# Recognition of endoribonuclease YbeY by a minibinder

A phenylalanine on a β-strand marks the binding site on clostridial endoribonuclease YbeY. Its aromatic ring shares the site with aliphatic side chains, several histidines and many acidic residues.

The target sequence: MRVLIENLQNKIEVTDDMEELVRKAVNISLSIENFSIPSEISIMFVDNQHIREINREHRKIDKPTDVLSFPIVDMYDGVINSDSGDFDLDEDLLLLGDIIISLEMTKAQAEEYGHSFERELAFLVTHGVFHLLGYDHDTPEREEKMISKQYAVLKTLNLMI

The starting 63-residue binder: MREFFFFELDENATPSQKIMYMAFMRYAERLLRRYEKGKISEEELEEKLERLRDYYQNGEVYR

Folding the sequences together gives this model.
Amino acid sequence: MRVLIENLQNKIEVTDDMEELVRKAVNISLSIENFSIPSEISIMFVDNQHIREINREHRKIDKPTDVLSFPIVDMYDGVINSDSGDFDLDEDLLLLGDIIISLEMTKAQAEEYGHSFERELAFLVTHGVFHLLGYDHDTPEREEKMISKQYAVLKTLNLMI
Amino acid sequence: MREFFFFELDENATPSQKIMYMAFMRYAERLLRRYEKGKISEEELEEKLERLRDYYQNGEVYR
């Protein structure tokens, strides 16, 4: 499993501990899903202005948001649907997609919800990973399934409380 | 250097467009290296580059 982390913002300091947490959240999410295919996920930290522009361009919503996920592999509830796994870029790694996070929104939401910054960051990364794995929250049944898996990751990280 | 990028990445490109272009180029260069090593055909390279470009320009996005 390969996690590329790129810091494209200067509003919130990115520490080695934050990068380690992000890598752990990704690896635990894939482990819970029994997803063992050698793969790559890209995570990009951007500021509120940049994520607002991406949100406007791709979702037609002209507002900042906390996380955006761009799946490249066609998956449904943790299962690859077809030949989409043929997107092999390098050394037989399957590119799952990109997760774009605003650390400014992460901090603001952590403060609003009374959670640590670490808990909020891990939650948003986990949320993004499950979207890349084809989970969604478009129906109440799917939402319950997805959020249950996200909380299992937080529990494993000791970040439920 | 082959032209694999269809973004209107010119002097008027937005910061978000530059971010997506950088991400595309990172993976496009890997695909080119595989082609140069003979691991994929030219037809396969072109197909994957088109899919990669479409992903960064028009891909579905989730919140």

In the starting complex this target residue, Phe70, met Met20 from the binder's first helix, Tyr55 from its second helix and Val61 from its C-terminal loop. Each variant was made from the working design, the best one up to that point, and compared with it. All structures and effects on binding described here came from computation, and none was measured.

## 1. R30E

Predicted binding was weaker with R30E, and the mutation was dropped. Arg30, in the binder's first helix, had formed a salt bridge with target Glu40 and rested against Asp90, despite the like charge of target Arg2 nearby. Glutamate touched only target Leu95. The acidic neighbors probably mattered more than any repulsion from Arg2.

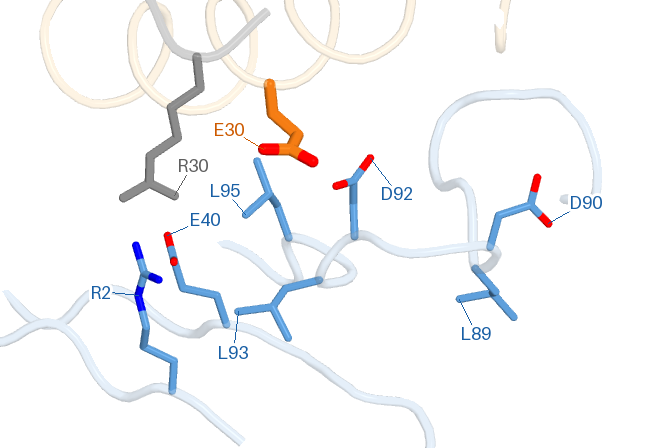
R30E, with the old side chain in gray, the new one in orange and target residues, including Arg2, Glu40, Asp90 and Leu95, in blue. Throughout, dashed lines are the polar contacts of just the one model drawn; the text follows the consensus of the predictions, so the two can differ.

## 2. R63A

R63A raised predicted affinity and entered the working design. The binder's terminal arginine had lain against target Arg59, with a hydrogen bond to Thr65 and a salt bridge to Asp66. Alanine gave these up but kept the backbone hydrogen bonds to target His127, His131 and His137, while binder Lys48 gained contact with target Phe87. The backbone thus appeared to be the useful part of this residue, and removing a positive charge beside Arg59 may have helped.

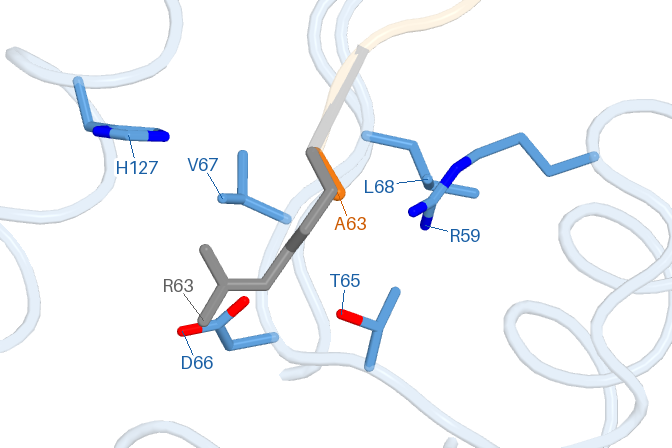
R63A among target Arg59, Thr65, Asp66 and His127.

## 3. L31M

The L31M variant underperformed in silico and was set aside. Leu31 of the first helix had touched both Phe87 and Leu89 in a target loop, whereas methionine reached only Phe87. Branched leucine may have fitted this hydrophobic patch better than a slender, flexible chain.

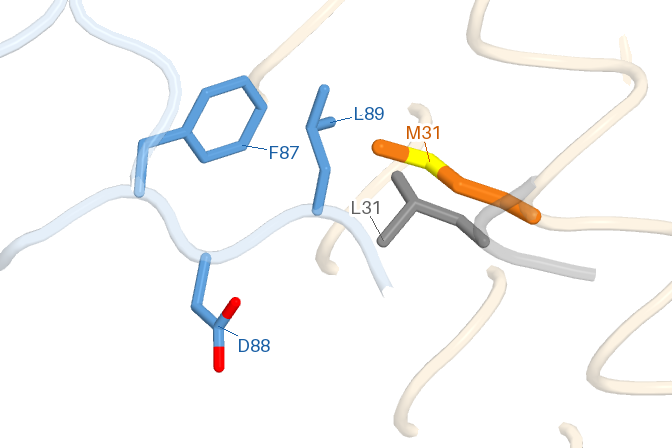
L31M beside target Phe87, Asp88 and Leu89.

## 4. Y62K

Y62K was predicted to impair binding and was not kept. In the binder's terminal loop, lysine preserved the backbone pairing with target Ser69 and the contacts with Pro71 and His131, and it replaced packing against Asp136 with a salt bridge. Elsewhere, hydrogen bonds were lost from binder Tyr27 to target Glu40 and from binder Tyr55 to target Asp98. The new ion pair apparently did not repay the loss of the ring and the accompanying changes.

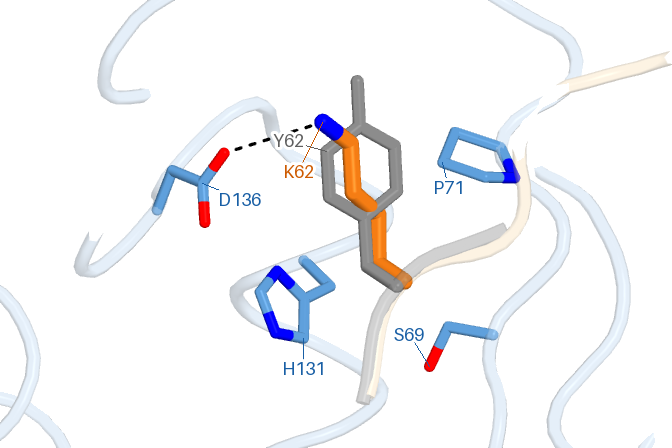
Y62K with target Ser69, Pro71, His131 and Asp136.

## 5. P15K

Predicted affinity was essentially unchanged by P15K, so proline stayed. Either residue, placed early in the first helix, leaned on target His50, and the added charge found no partner.

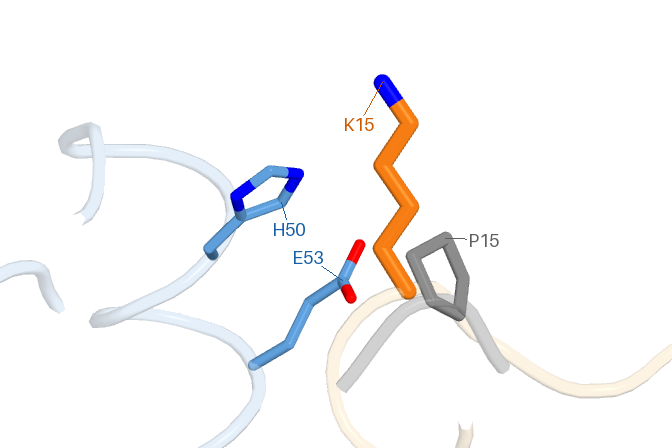
P15K near target His50 and Glu53.

## 6. V61E

Predicted affinity fell sharply with V61E, which was discarded. Binder Val61 had nestled among target His58, Arg59, Leu68 and Phe70, but glutamate only grazed Arg59, Leu68 and Ser69. Binder Tyr55 also lost its hydrogen bonds to target Asp98. A carboxylate is costly to strip of water, which probably made it a poor guest beside the leucine and phenylalanine, even with an arginine nearby.

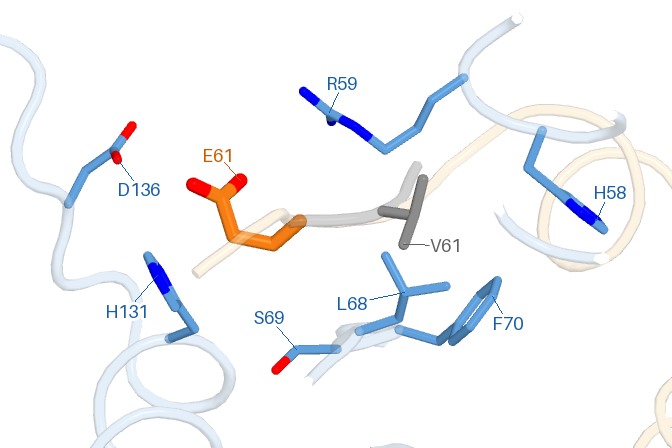
V61E among target His58, Arg59, Leu68, Ser69 and Phe70.

## 7. Y56Q

The predicted effect of Y56Q was strongly negative, and tyrosine was retained. From the second helix, Tyr56 had both pressed against target Asp98 and hydrogen-bonded to it. Glutamine made only a glancing contact with target His58. Binder Tyr27 picked up contacts with target Ile72 and Asp98 while losing Glu40, without rescuing the variant. Glutamine presumably lacked the reach and flat surface of the phenol.

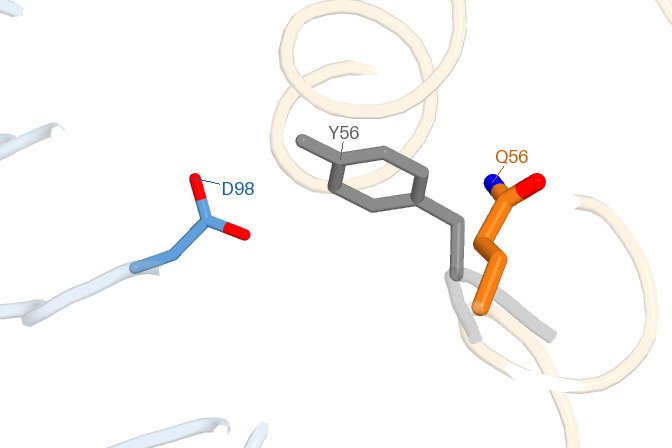
Y56Q next to target Asp98.

## 8. V61P

V61P outperformed the working design in silico and was carried forward with R63A. Proline met the same target residues as valine: His58, Arg59, Leu68 and Phe70. Other contacts shifted in both directions, with binder Tyr55 gaining a hydrogen bond to the backbone of target Pro71, binder Tyr56 reaching target Ile72, and binder Arg26 losing its salt bridge to target Glu6. Because proline restricts the backbone, it may have held the terminal loop in a shape suited to the pocket.

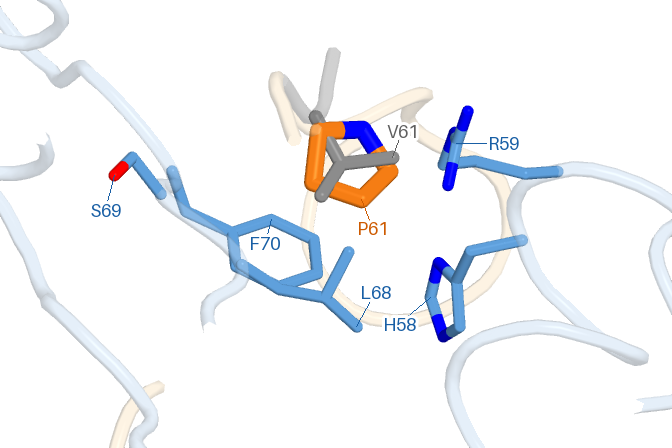
V61P with target His58, Arg59, Leu68 and Phe70.

## 9. Y56Q

Tried again with Pro61 in place, Y56Q made predicted binding much weaker and was rejected. The binder lost the tyrosine's packing against target Ile72 and Asp98 and its hydrogen bond to Asp98, while glutamine merely brushed target His58. Binder Tyr55 acquired a hydrogen bond to Asp98, suggesting that another donor to this carboxylate could not substitute for the ring at position 56.

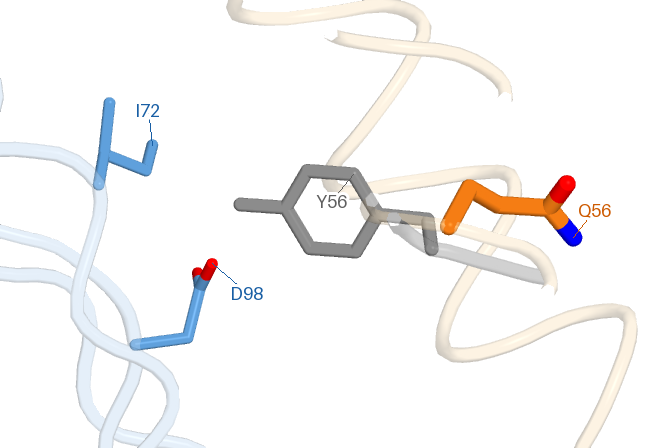
Y56Q beside target Ile72 and Asp98.

## 10. R34S

R34S made no appreciable difference to predicted binding and was not adopted. Arg34, late in the first helix, had hydrogen-bonded to the backbone of target Asp88, and serine bonded to that of Leu89. One polar link to this loop seemed about as useful as another.

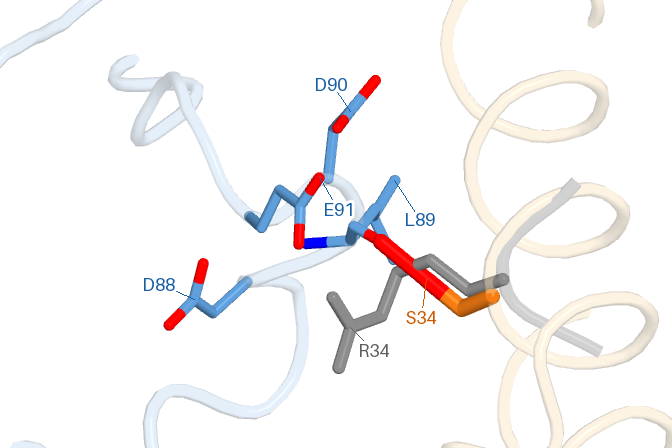
R34S alongside target Asp88, Leu89, Asp90 and Glu91.

## 11. P15G+S16A+M22K

Predicted binding was stronger with P15G+S16A+M22K, and all three first-helix mutations joined the working design. Glycine largely relinquished proline's contact with target His50. Alanine lost serine's side-chain hydrogen bonds to target Glu53 and Glu57, but stayed against Glu53 and Ile54 and bonded to Glu53 through its backbone. Lysine kept methionine's contact with target Leu8 and added a salt bridge to Glu6. Binder Ile19 also reached target Val46.

The new ion pair or a closer seating of the helix could have contributed, but no mutation was tested alone.

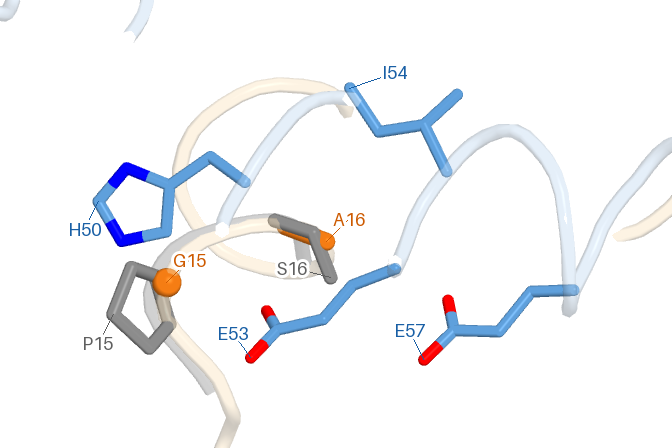
S16A and P15G near target His50, Glu53, Ile54 and Glu57.

## 12. Y55E

Y55E lowered predicted affinity and was left behind. Tyr55 of the second helix had covered target Phe70 and Pro71 and hydrogen-bonded to the Pro71 backbone. Glutamate scarcely reached either residue. Losing the fit against this nonpolar surface probably outweighed a new salt bridge between binder Lys37 and target Asp90.

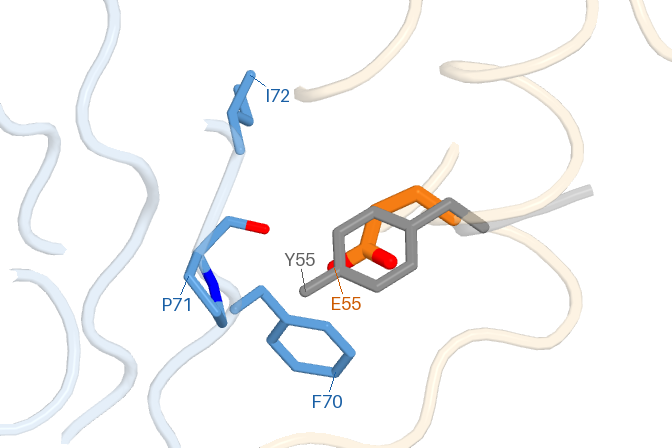
Y55E with target Phe70, Pro71 and Ile72.

## 13. P61L

The P61L variant underperformed by a wide margin in silico, so proline remained. Leucine still contacted target His58, Arg59, Leu68 and Phe70, and these local contacts did not explain the loss. Farther away, amid some gains, binder Ile19 lost target Met44, and binder Tyr27 lost target Ile72 and Asp98. A bulkier residue on a freer backbone may have altered how the whole binder sat.

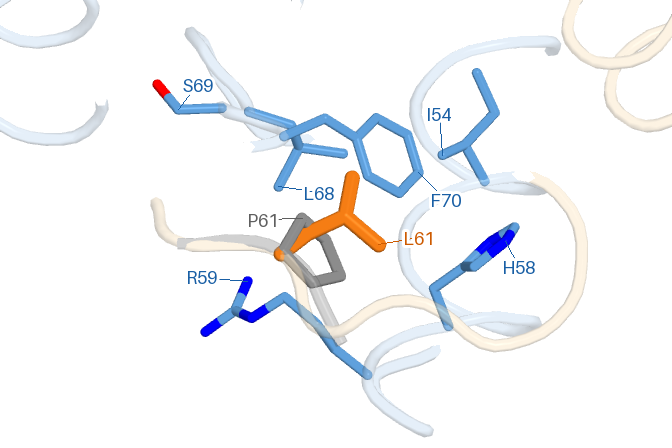
P61L among target Ile54, His58, Arg59, Leu68 and Phe70.

## 14. F7W

The predicted effect of F7W was neutral, and the working design stood. Neither aromatic residue at this binder loop position made lasting contact with the target. A hydrogen bond appeared between binder Thr14 and target Glu57 without evident benefit.

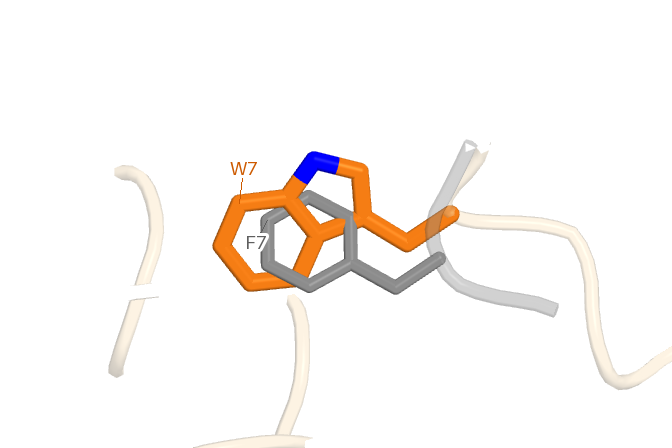
F7W, with no target residue near enough to be drawn.

## 15. D10E

Predicted affinity held level with D10E, which was not retained. This binder loop residue had no stable target partner at either chain length. New contacts from binder Arg51 and Leu52 to target Phe87 brought no discernible advantage.

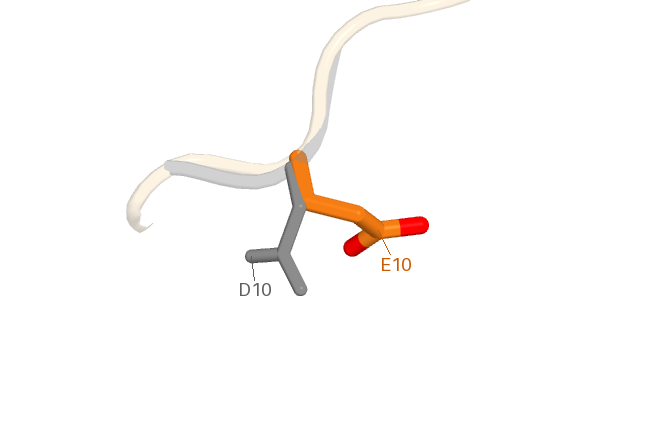
D10E, too far from the target for any of its residues to appear.

## 16. Y55A

Y55A was predicted to impair binding severely and was discarded. Alanine only skimmed target Phe70 and Ile72, giving up the tyrosine's packing against Phe70 and Pro71 and its bond to the Pro71 backbone. Together with Y55E, this suggested that binder position 55 needed to make real contact with the Phe70 surface, for which a methyl group was too small.

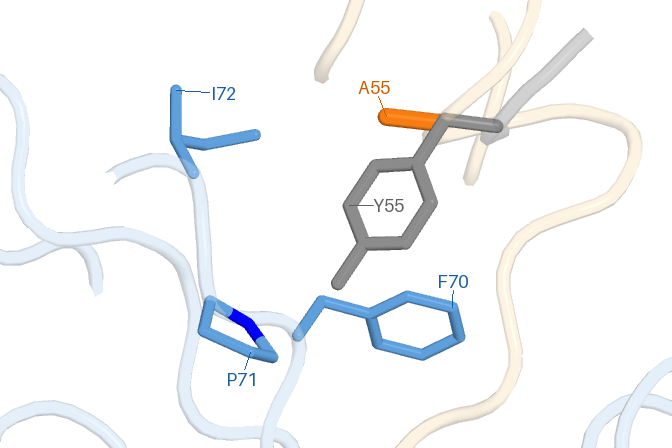
Y55A beside target Phe70, Pro71 and Ile72.

## 17. Y55T+N58H+Y62K

Y55T+N58H+Y62K performed about as well as the working design in silico and did not replace it. Binder Thr55 lost the contacts with target Pro71 but, unlike glutamate or alanine, remained packed against Phe70. The binder's new His58, like the asparagine before it, lightly touched the target's own His58. Binder Lys62 kept the backbone pairing with target Ser69 and again formed a salt bridge with Asp136.

Y62K alone had been unfavorable in an earlier design. Whether its companion mutations or the changed background made it tolerable here could not be determined.

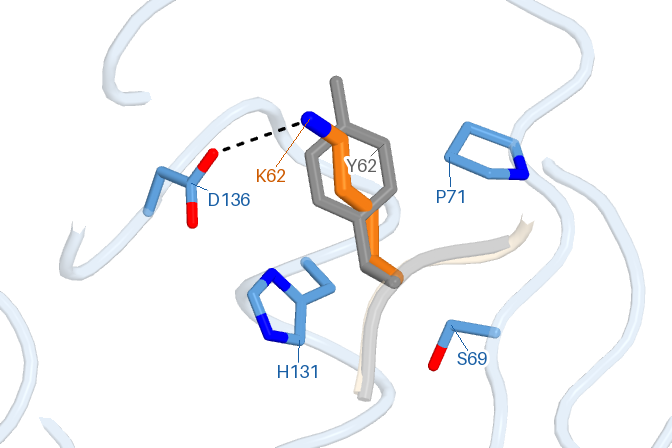
The Y62K mutation of this variant, with target Ser69, Pro71, His131 and Asp136.

## 18. P61I

With P61I, predicted binding was weaker, and proline was again kept. Isoleucine preserved the contacts with target His58, Arg59, Leu68 and Phe70. Among the changes elsewhere, binder Ile19 lost target Met44 and Val46, and binder Tyr27 left target Ile72 while gaining a hydrogen bond to Glu40. Proline had now surpassed valine, leucine and isoleucine with the same partners, which pointed to compactness or backbone restraint as its advantage.

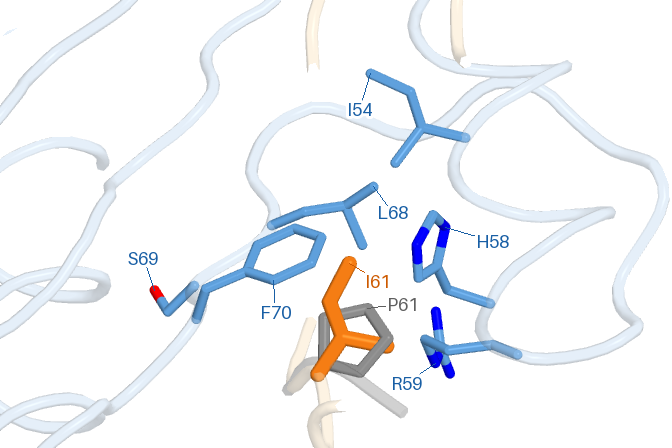
P61I with target Ile54, His58, Arg59, Leu68 and Phe70.

## 19. K39E+G59K+Y62F

Predicted affinity fell with K39E+G59K+Y62F, and none of these binder loop mutations was adopted. Glu39 lost the lysine's faint contact with target Glu91. Lys59 kept glycine's backbone hydrogen bond to target His58 and added packing against Phe70 and Pro71, while Phe62 reproduced the tyrosine's contacts. In the first helix, binder Ile19, Met20 and Tyr27 lost target Met44, Ile54 and Ile72, respectively. That looser packing may have outweighed the gains, but the decline could not be assigned to any one mutation.

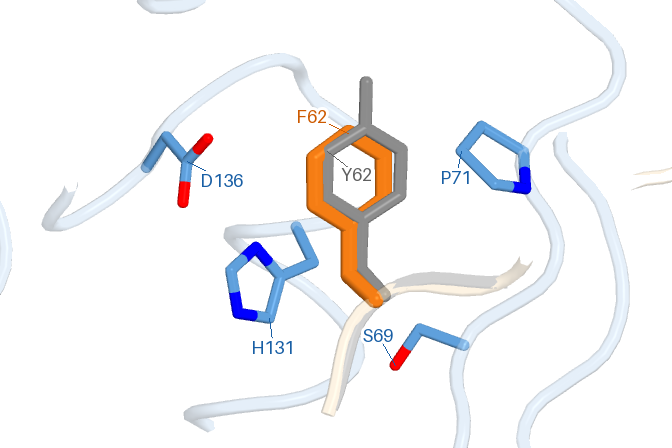
The Y62F mutation of this variant, with target Ser69, Pro71, His131 and Asp136.

## The final design

The best design was variant 11, which carried P15G+S16A+M22K+V61P+R63A. Its predicted binding was far stronger than that of the starting design, and its interface was modelled with confidence.

The final sequence: MREFFFFELDENATGAQKIMYKAFMRYAERLLRRYEKGKISEEELEEKLERLRDYYQNGEPYA

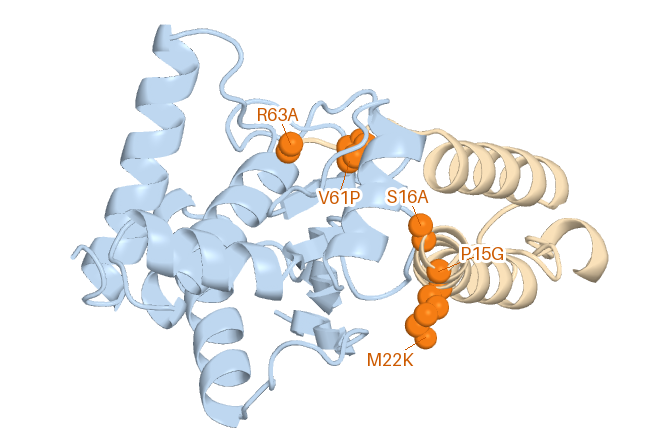
The whole final complex, with the target in pale blue, the binder in pale orange and the side chains that differ from the start as orange spheres.

## What this target wants from a binder

The predictions favored close nonpolar packing around target Phe70. Proline was the best residue tried at binder position 61, where larger aliphatic residues did worse and glutamate was very costly. Tyrosine was favored at position 56, against target Ile72 and Asp98, and at position 55, against target Phe70 and Pro71. Glutamine at 56 and alanine or glutamate at 55 were replacements to avoid, although threonine at 55 was tolerated in one combination.

At the binder's C terminus, the favored designs used backbone hydrogen bonds, from position 62 to target Ser69 and from position 63 to target His127, His131 and His137. Tyrosine was the safest choice at 62, and alanine was preferred to arginine at 63.

Along the first helix, the predictions favored small residues at 15 and 16 together with lysine at 22, supported only as a set. Binder Ile19, Met20, Tyr27 and Leu31 supplied packing, with leucine preferred to methionine at 31. Binder Lys22, Arg26 and Arg30 met the target's acidic Glu6, Asp98 and Glu40, and reversing the charge at 30 was unfavorable. A salt bridge was nevertheless no guarantee of stronger predicted binding, since one was added at 62 without benefit and another was removed at 63 with a gain.